How does a protein grip a patch of strands where phenylalanine and leucine side chains lie among polar groups and flanking loops? It must cover the greasy surface without crowding it or stranding a charge. Our target is an S24 family peptidase from Bacillaceae, possibly a single domain, and our binder is a nanobody. Every structure here is a prediction, and every verdict on binding is inferred from those structures, with nothing measured.

Target sequence: MLNNSFELEVAGNAMEPVLIEGDEIAVDIKLNPRTNGKDLAVIEVDGNYHICRLARFGRQLLMLHDNGPTVAIGEDRVKIIGKVVGATNYSINENNHSAANTMAIA

Starting nanobody: QVQLVEYGGGSVQAGGYLRLSCVASGSTSSIIISGWYRQAPGKERELVASIDRGGGTNYADSVKGRFTISRDNAKNTVYLQMNSLKPEDTAVYYCAALSLPPGVTYYWGQGTQVTVSS

Modelled complex:
Amino acid sequence: MLNNSFELEVAGNAMEPVLIEGDEIAVDIKLNPRTNGKDLAVIEVDGNYHICRLARFGRQLLMLHDNGPTVAIGEDRVKIIGKVVGATNYSINENNHSAANTMAIA
Amino acid sequence: QVQLVEYGGGSVQAGGYLRLSCVASGSTSSIIISGWYRQAPGKERELVASIDRGGGTNYADSVKGRFTISRDNAKNTVYLQMNSLKPEDTAVYYCAALSLPPGVTYYWGQGTQVTVSS
């Protein structure tokens, strides 16, 4: 099995309560998140990583947020990075901190 | 659950106009995006226009500048104003909506025929 995952830190609160700002997520780039609204995905739009669930409508991807607005965006502007396969909540323990240096907007 | 009913289809000469309506009933607060698809004989169904909960719109290139999608939330109705109609716009037009939890669910109307004669 290849190690195809990397870590991102959650920025913002749009995926509460599932993900909280400061959480570290593990993303598997070999897994394709389903577009049925159930998987947590990381996508890249305009050079920024975003965390959301996915749906499709026509040629648009819908960024579905558990605690935020739905955003429709043309599929040609989106790179699907991978599926979230793990999360670590650092907000509960003040002595822990994320090792991730890259942020994902939530 | 959600039910969608289309109104306003018919026959018109090229250069004419039509306005389609899609009335939604049932659990309409769960709808996150609505739109119009069309399917001409021998072609795949294609999205014509969409409108999301925040009012953002999207159009197929072939209809930009001629068609306008809009919504009246008080009436649970989505409209498609079709101006400068061409014979190539001839198709069955379907209202569609996508609702949230659990997961996503797609809803479709029965379709309404639009025929544009030259």

Numbering runs sequentially along each chain, without an antibody scheme. In the starting model, the binder's Ile33, Tyr37, Leu47, Ser50, Ala96 and Leu98 surround the target's Phe57, while its CDR3 loop reaches the target's Asn36 and Leu64. All mutations are in the binder, and each variant is made from the running best and compared with it.

## L100Y

Leu100, in CDR3, rests against the target's Leu64. Is L100Y predicted to strengthen or weaken binding?

It is predicted to strengthen it, and becomes the running best. Tyrosine keeps Leu64 and also reaches the target's Gly37, while the binder's Val104 gains the target's Ala55. The broad ring probably covers more of this surface than leucine can.

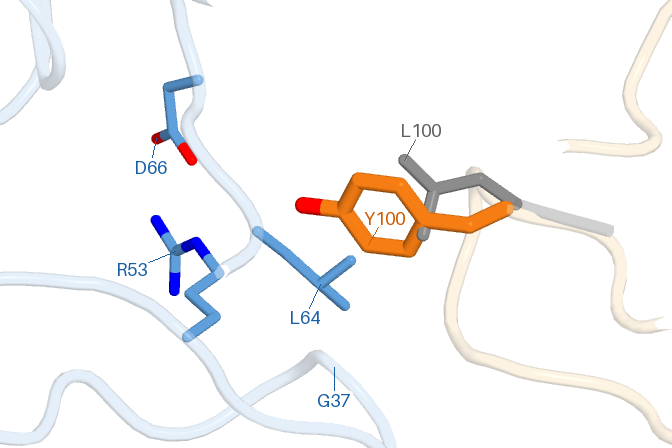
L100Y near the target's Gly37, Arg53, Leu64 and Asp66, with the old side chain gray, the new one orange and target residues blue. These views use one predicted model apiece and draw its polar contacts as dashes; a bond that most other predictions lack is treated as absent in the text.

## Y100R

Tyr100 now spans the target's Gly37 and Leu64. Could Y100R give the binder a tighter hold?

No, the predicted hold is much looser. Arginine finds no lasting partner and the binder shifts position. A flexible, charged chain seems a poor substitute for a ring lying against leucine.

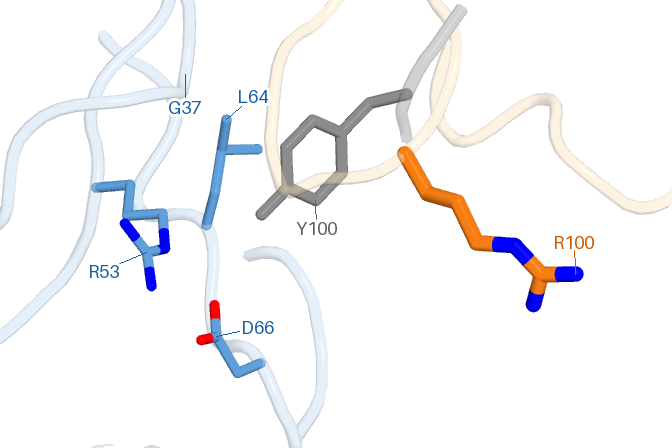
Y100R with the target's Gly37, Arg53, Leu64 and Asp66.

## S34K

Ser34, in CDR1, only grazes the target's Phe57. Does S34K reduce the binder's predicted affinity?

Yes, sharply, and the model cannot place the binder reliably. We have no new contacts to read, but a long, charged lysine may not fit so near the buried ring.

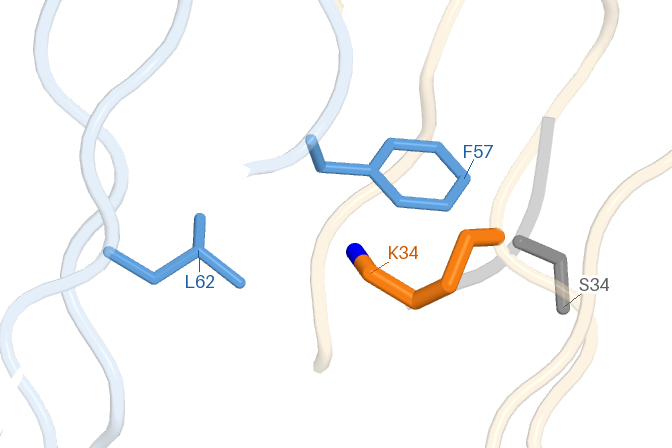
S34K overlaid on the earlier design's pose, with the target's Phe57 and Leu62.

## L98A

Leu98, in CDR3, presses against the target's Phe57. What is the expected affinity change for L98A?

A large decrease, with no trustworthy arrangement of the complex. Trimming leucine to a methyl group probably opens a gap in the nonpolar wall around Phe57.

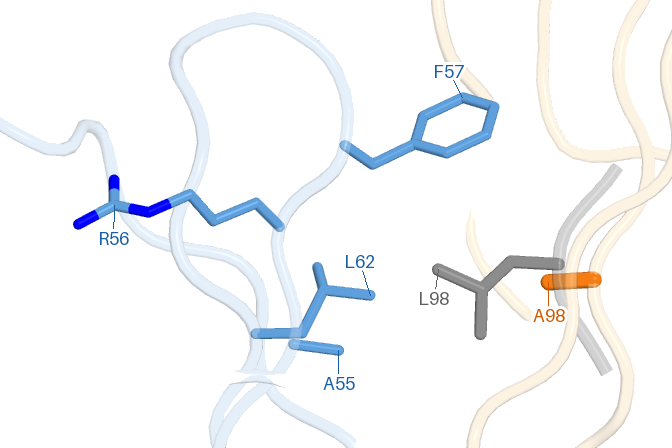
L98A overlaid on the earlier design's pose, with the target's Ala55, Arg56, Phe57 and Leu62.

## I32Y

Ile32, in CDR1, brushes the target's Leu62, Leu64 and Thr70. Is I32Y predicted to strengthen or weaken binding?

It is predicted to weaken it greatly, and the binder's placement becomes uncertain. Light contact need not mean spare room, and the rigid ring may be the wrong shape here.

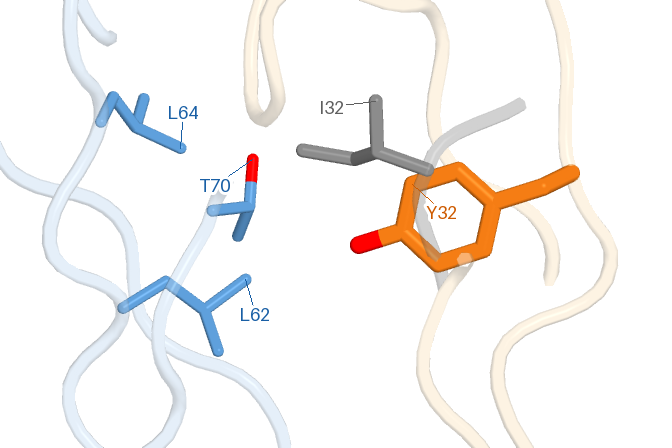
I32Y overlaid on the earlier design's pose, with the target's Leu62, Leu64 and Thr70.

## I33Y

Ile33 sits against the target's Phe57 and Leu62. Could I33Y tighten the hold?

No, the modelled hold is far looser, and no convincing docking emerges. Isoleucine plausibly fits these nonpolar neighbours closely, leaving little space for tyrosine.

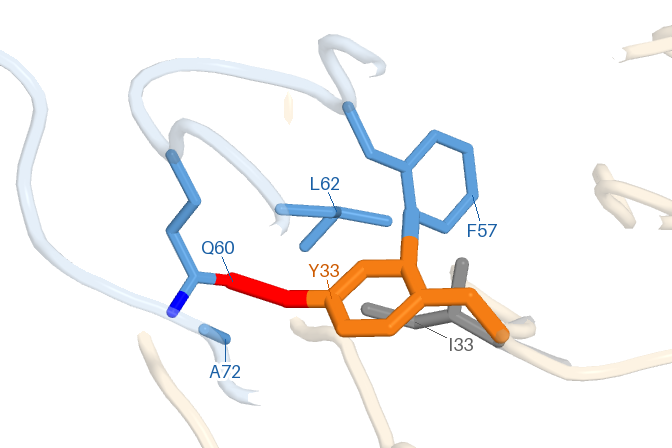
I33Y with the target's Phe57, Gln60, Leu62 and Ala72.

## G103I and Y106T

In CDR3, Gly103 skims the target's Asn36 and Lys38, while Tyr106 lies against the target's Arg56 and hydrogen-bonds to its backbone. Do G103I and Y106T together reduce predicted affinity?

No, they raise it, and both join the running best. Ile103 settles against Asn36 and Lys38, whereas Thr106 makes no persistent contact. The binder's Tyr100 gains a hydrogen bond to the backbone of the target's Gly37, and its Ile32 meets the target's Leu62. A closer fit along the target loop may outweigh the lost Arg56 contact, but we cannot credit either mutation alone.

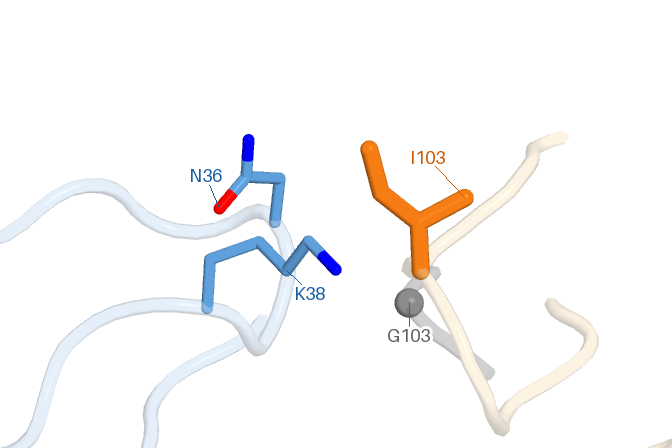
G103I with the target's Asn36 and Lys38.

## G35S

The binder's Gly35 lies just within reach of the target's Phe57. What affinity change should we expect from G35S?

A large predicted decrease. Serine itself still hardly meets the ring, but the binder's Tyr37 loses both Phe57 and its hydrogen bond to the backbone of the target's Gly58. Ile32 also slips off the target's Leu62. Glycine probably supplies space that even a small side chain takes away.

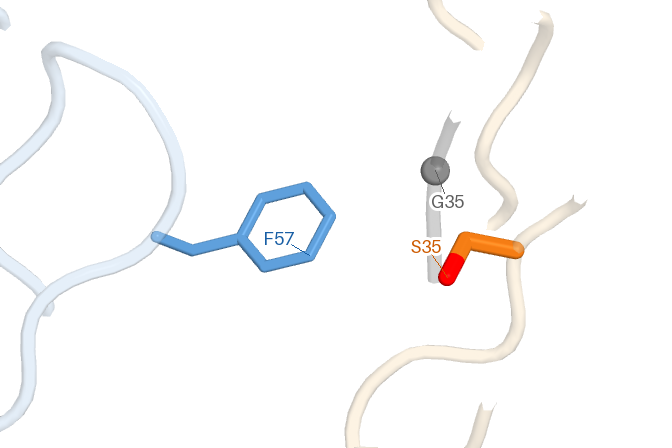
G35S with the target's Phe57.

## V104L

Val104 touches the target's Asn36 and Ala55, and its backbone hydrogen-bonds to that of Asn36. Is V104L predicted to strengthen or weaken binding?

It is predicted to weaken it markedly. Leucine touches the same residues, but the backbone bond disappears. The binder's Ile103 loses the target's Asn36 and Lys38, and Ile32 loses the target's Leu62. The longer side chain likely props CDR3 away from the target loop.

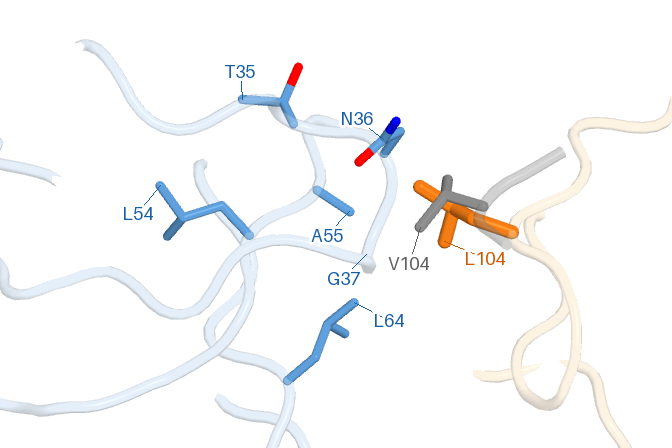
V104L with the target's Asn36, Ala55 and nearby residues.

## Y100R in a new setting

Tyr100 now hydrogen-bonds to the backbone of the target's Gly37, besides covering Gly37 and Leu64. Could Y100R give this design a tighter hold?

No, the computed hold is much looser. Arginine forms a salt bridge with the target's Asp66 and a hydrogen bond to the His65 backbone, but comes close to the target's positive Arg53. Those gains apparently cannot repay the repulsion and the loss of the ring's contacts.

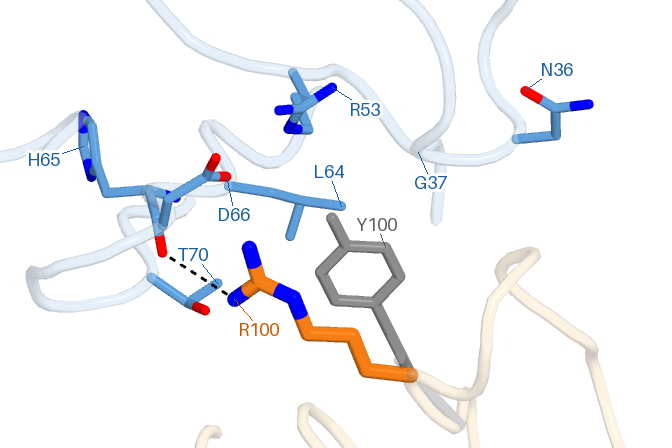
Y100R with the target's Gly37, Arg53, Leu64, His65 and Asp66.

## D52L

Asp52, in CDR2, makes glancing contact with the target's Ala72. Does D52L reduce predicted affinity?

No, it raises it, and is carried forward. Leucine nestles against Ala72, although the binder's Ile32 loses its firmer contact with the target's Leu62. Alanine's methyl group offers a carboxylate nothing to pair with, so a nonpolar neighbour probably suits it better.

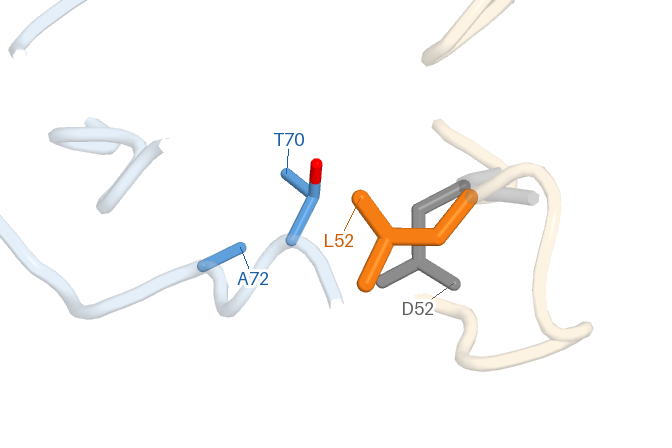
D52L with the target's Thr70 and Ala72.

## I33Y and L98I

Ile33 and Leu98 both line the target's Phe57, and Ile33 also meets its Leu62. What is the expected affinity change for I33Y with L98I?

A large decrease. Both new residues keep those partners, and Tyr33 adds a hydrogen bond to the target's Gln60. The binder's Leu52 gains the target's Thr70 and Val71, and its Thr106 reaches Phe57. Yet in the framework, Tyr37 loses its bond to the target's Gly58, and Leu47 leaves Phe57 and Gly58. The pair seems to dislodge the framework. Tyr33 is suspect, given its earlier result, but L98I is never tested alone.

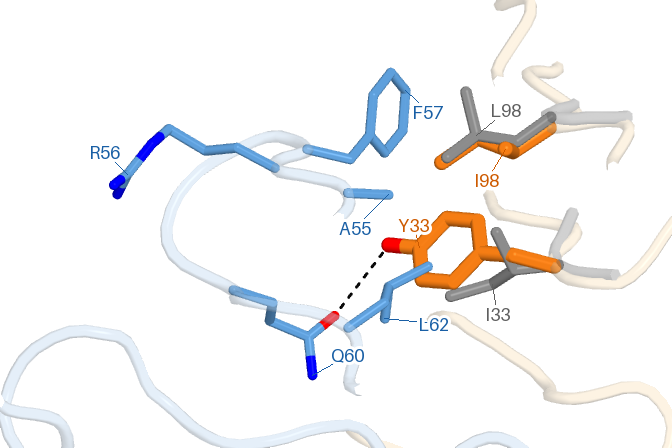
I33Y and L98I with the target's Phe57, Gln60, Leu62 and nearby residues.

## S34T

Ser34 remains at the fringe of the target's Phe57. Is S34T predicted to strengthen or weaken binding?

Neither; predicted binding stays about the same, and the running best keeps serine. Threonine makes the same faint contact, suggesting that this position tolerates an extra methyl group without profiting from it.

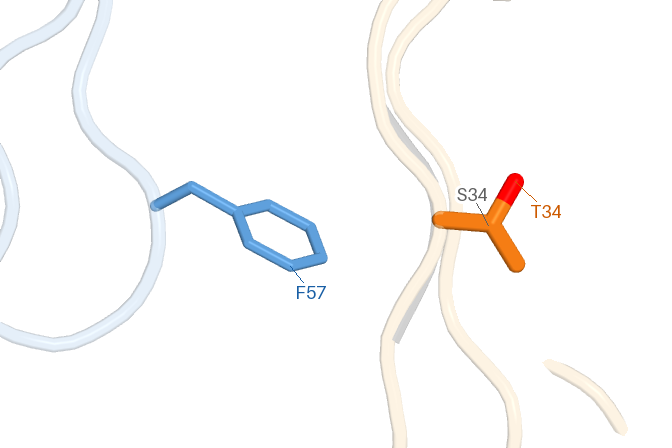
S34T with the target's Phe57.

## S34K and P102D

Ser34 skirts the target's Phe57, and Pro102, in CDR3, has no regular partner on the target. Could S34K with P102D tighten the hold?

No, the predicted hold is far looser, and the model settles on no dependable complex. Lysine alone had this effect earlier and may suffice to explain it, so we learn little about Asp102.

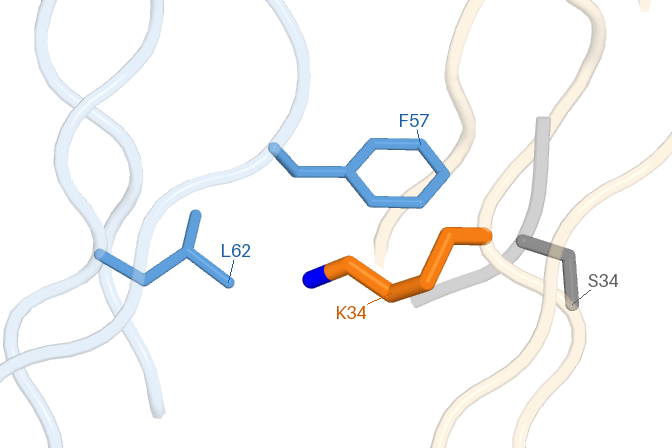
S34K overlaid on the earlier design's pose, with the target's Phe57 and Leu62.

## L52V

Leu52 leans on the target's Ala72. Does L52V reduce the binder's predicted affinity?

No, it leaves it about as it is, and leucine stays. Valine contacts the target's Thr70 instead. This edge of the site seems to accept either aliphatic shape.

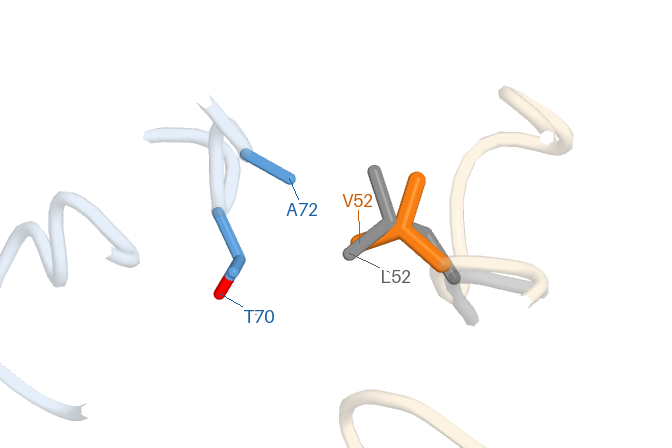
L52V with the target's Thr70 and Ala72.

## I32Y in a new setting

Ile32 lightly touches the target's Leu62, Leu64 and Thr70. What is the expected affinity change for I32Y in this design?

A large decrease. Tyrosine keeps only a faint contact with Thr70. Poor fit near the leucines remains plausible, but such small contact changes do not explain so large a drop.

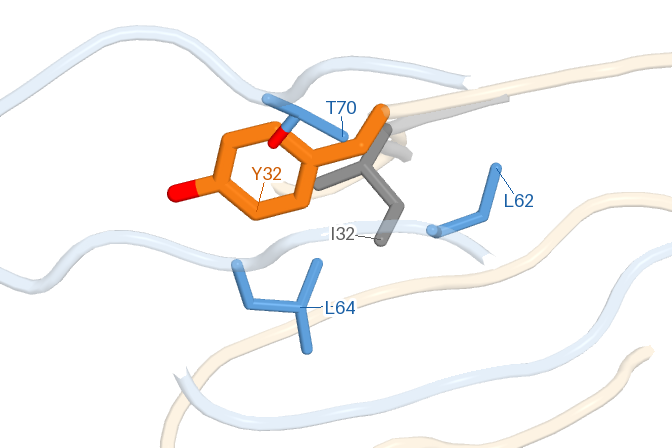
I32Y with the target's Leu62, Leu64 and Thr70.

## Y100E and I103L

Tyr100 covers the target's Gly37 and Leu64 and bonds to the Gly37 backbone, while Ile103 lies along the target's Asn36 and Lys38. Are Y100E and I103L together predicted to strengthen or weaken binding?

They are predicted to weaken it greatly. Neither new residue stays in contact with the target. The binder's Pro101 picks up Leu64, but its Val104 loses the target's Ala55 and the backbone bond to Asn36. CDR3 appears to come unseated. Trouble with a charge at position 100 would fit the arginine results, though the mutations cannot be separated.

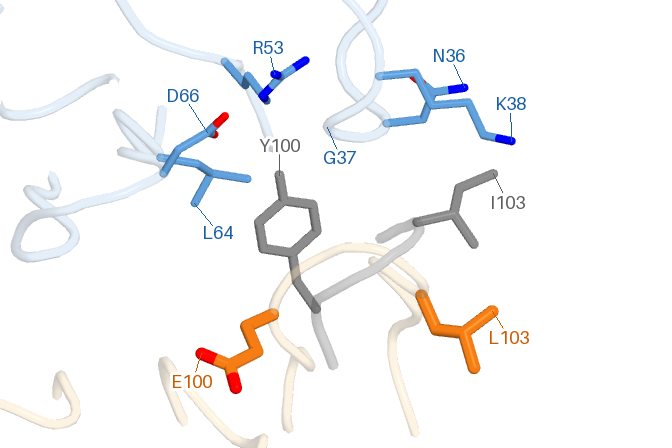
Y100E and I103L with the target's Asn36, Gly37, Lys38, Arg53, Leu64 and Asp66.

## What the target asks of a binder

The best design overall carries D52L, L100Y, G103I and Y106T. Its predicted binding is far better than that of the start, and its interface is modelled with confidence.

Final nanobody: QVQLVEYGGGSVQAGGYLRLSCVASGSTSSIIISGWYRQAPGKERELVASILRGGGTNYADSVKGRFTISRDNAKNTVYLQMNSLKPEDTAVYYCAALSYPPIVTTYWGQGTQVTVSS

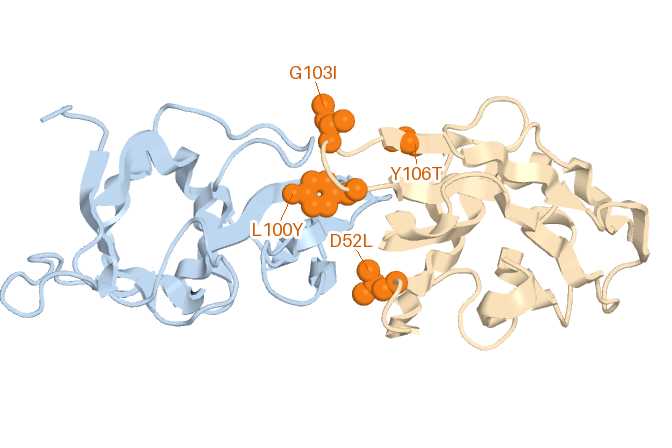
The final complex, with the target pale blue, the binder pale orange and side chains that differ from the start as orange spheres.

So what do the predictions favor? At the centre, they favor a close, mostly nonpolar enclosure for the target's Phe57, built from the binder's Ile33, Tyr37, Leu47, Ala96 and Leu98. Glycine at binder position 35 appears to leave the necessary room, with serine or threonine at 34. Around this core, the binder's Tyr37 hydrogen-bonds to the backbone of the target's Gly58, and its Ser50 and Asn58 meet the target's Gln60.

Along the target's Asn36 to Lys38 loop and Leu64, they favor tyrosine at binder position 100 and a compact valine at 104, which preserves the backbone pairing. Isoleucine at 103 fits there too, though its benefit is seen only alongside Thr106. Near the target's Thr70 and Ala72, binder position 52 does well with leucine or valine.

The predictions argue against tyrosine at binder positions 32 and 33, lysine at 34, serine at 35, alanine at 98 and leucine at 104. They also disfavor trading the ring at position 100 for a charge, even one that finds a salt bridge.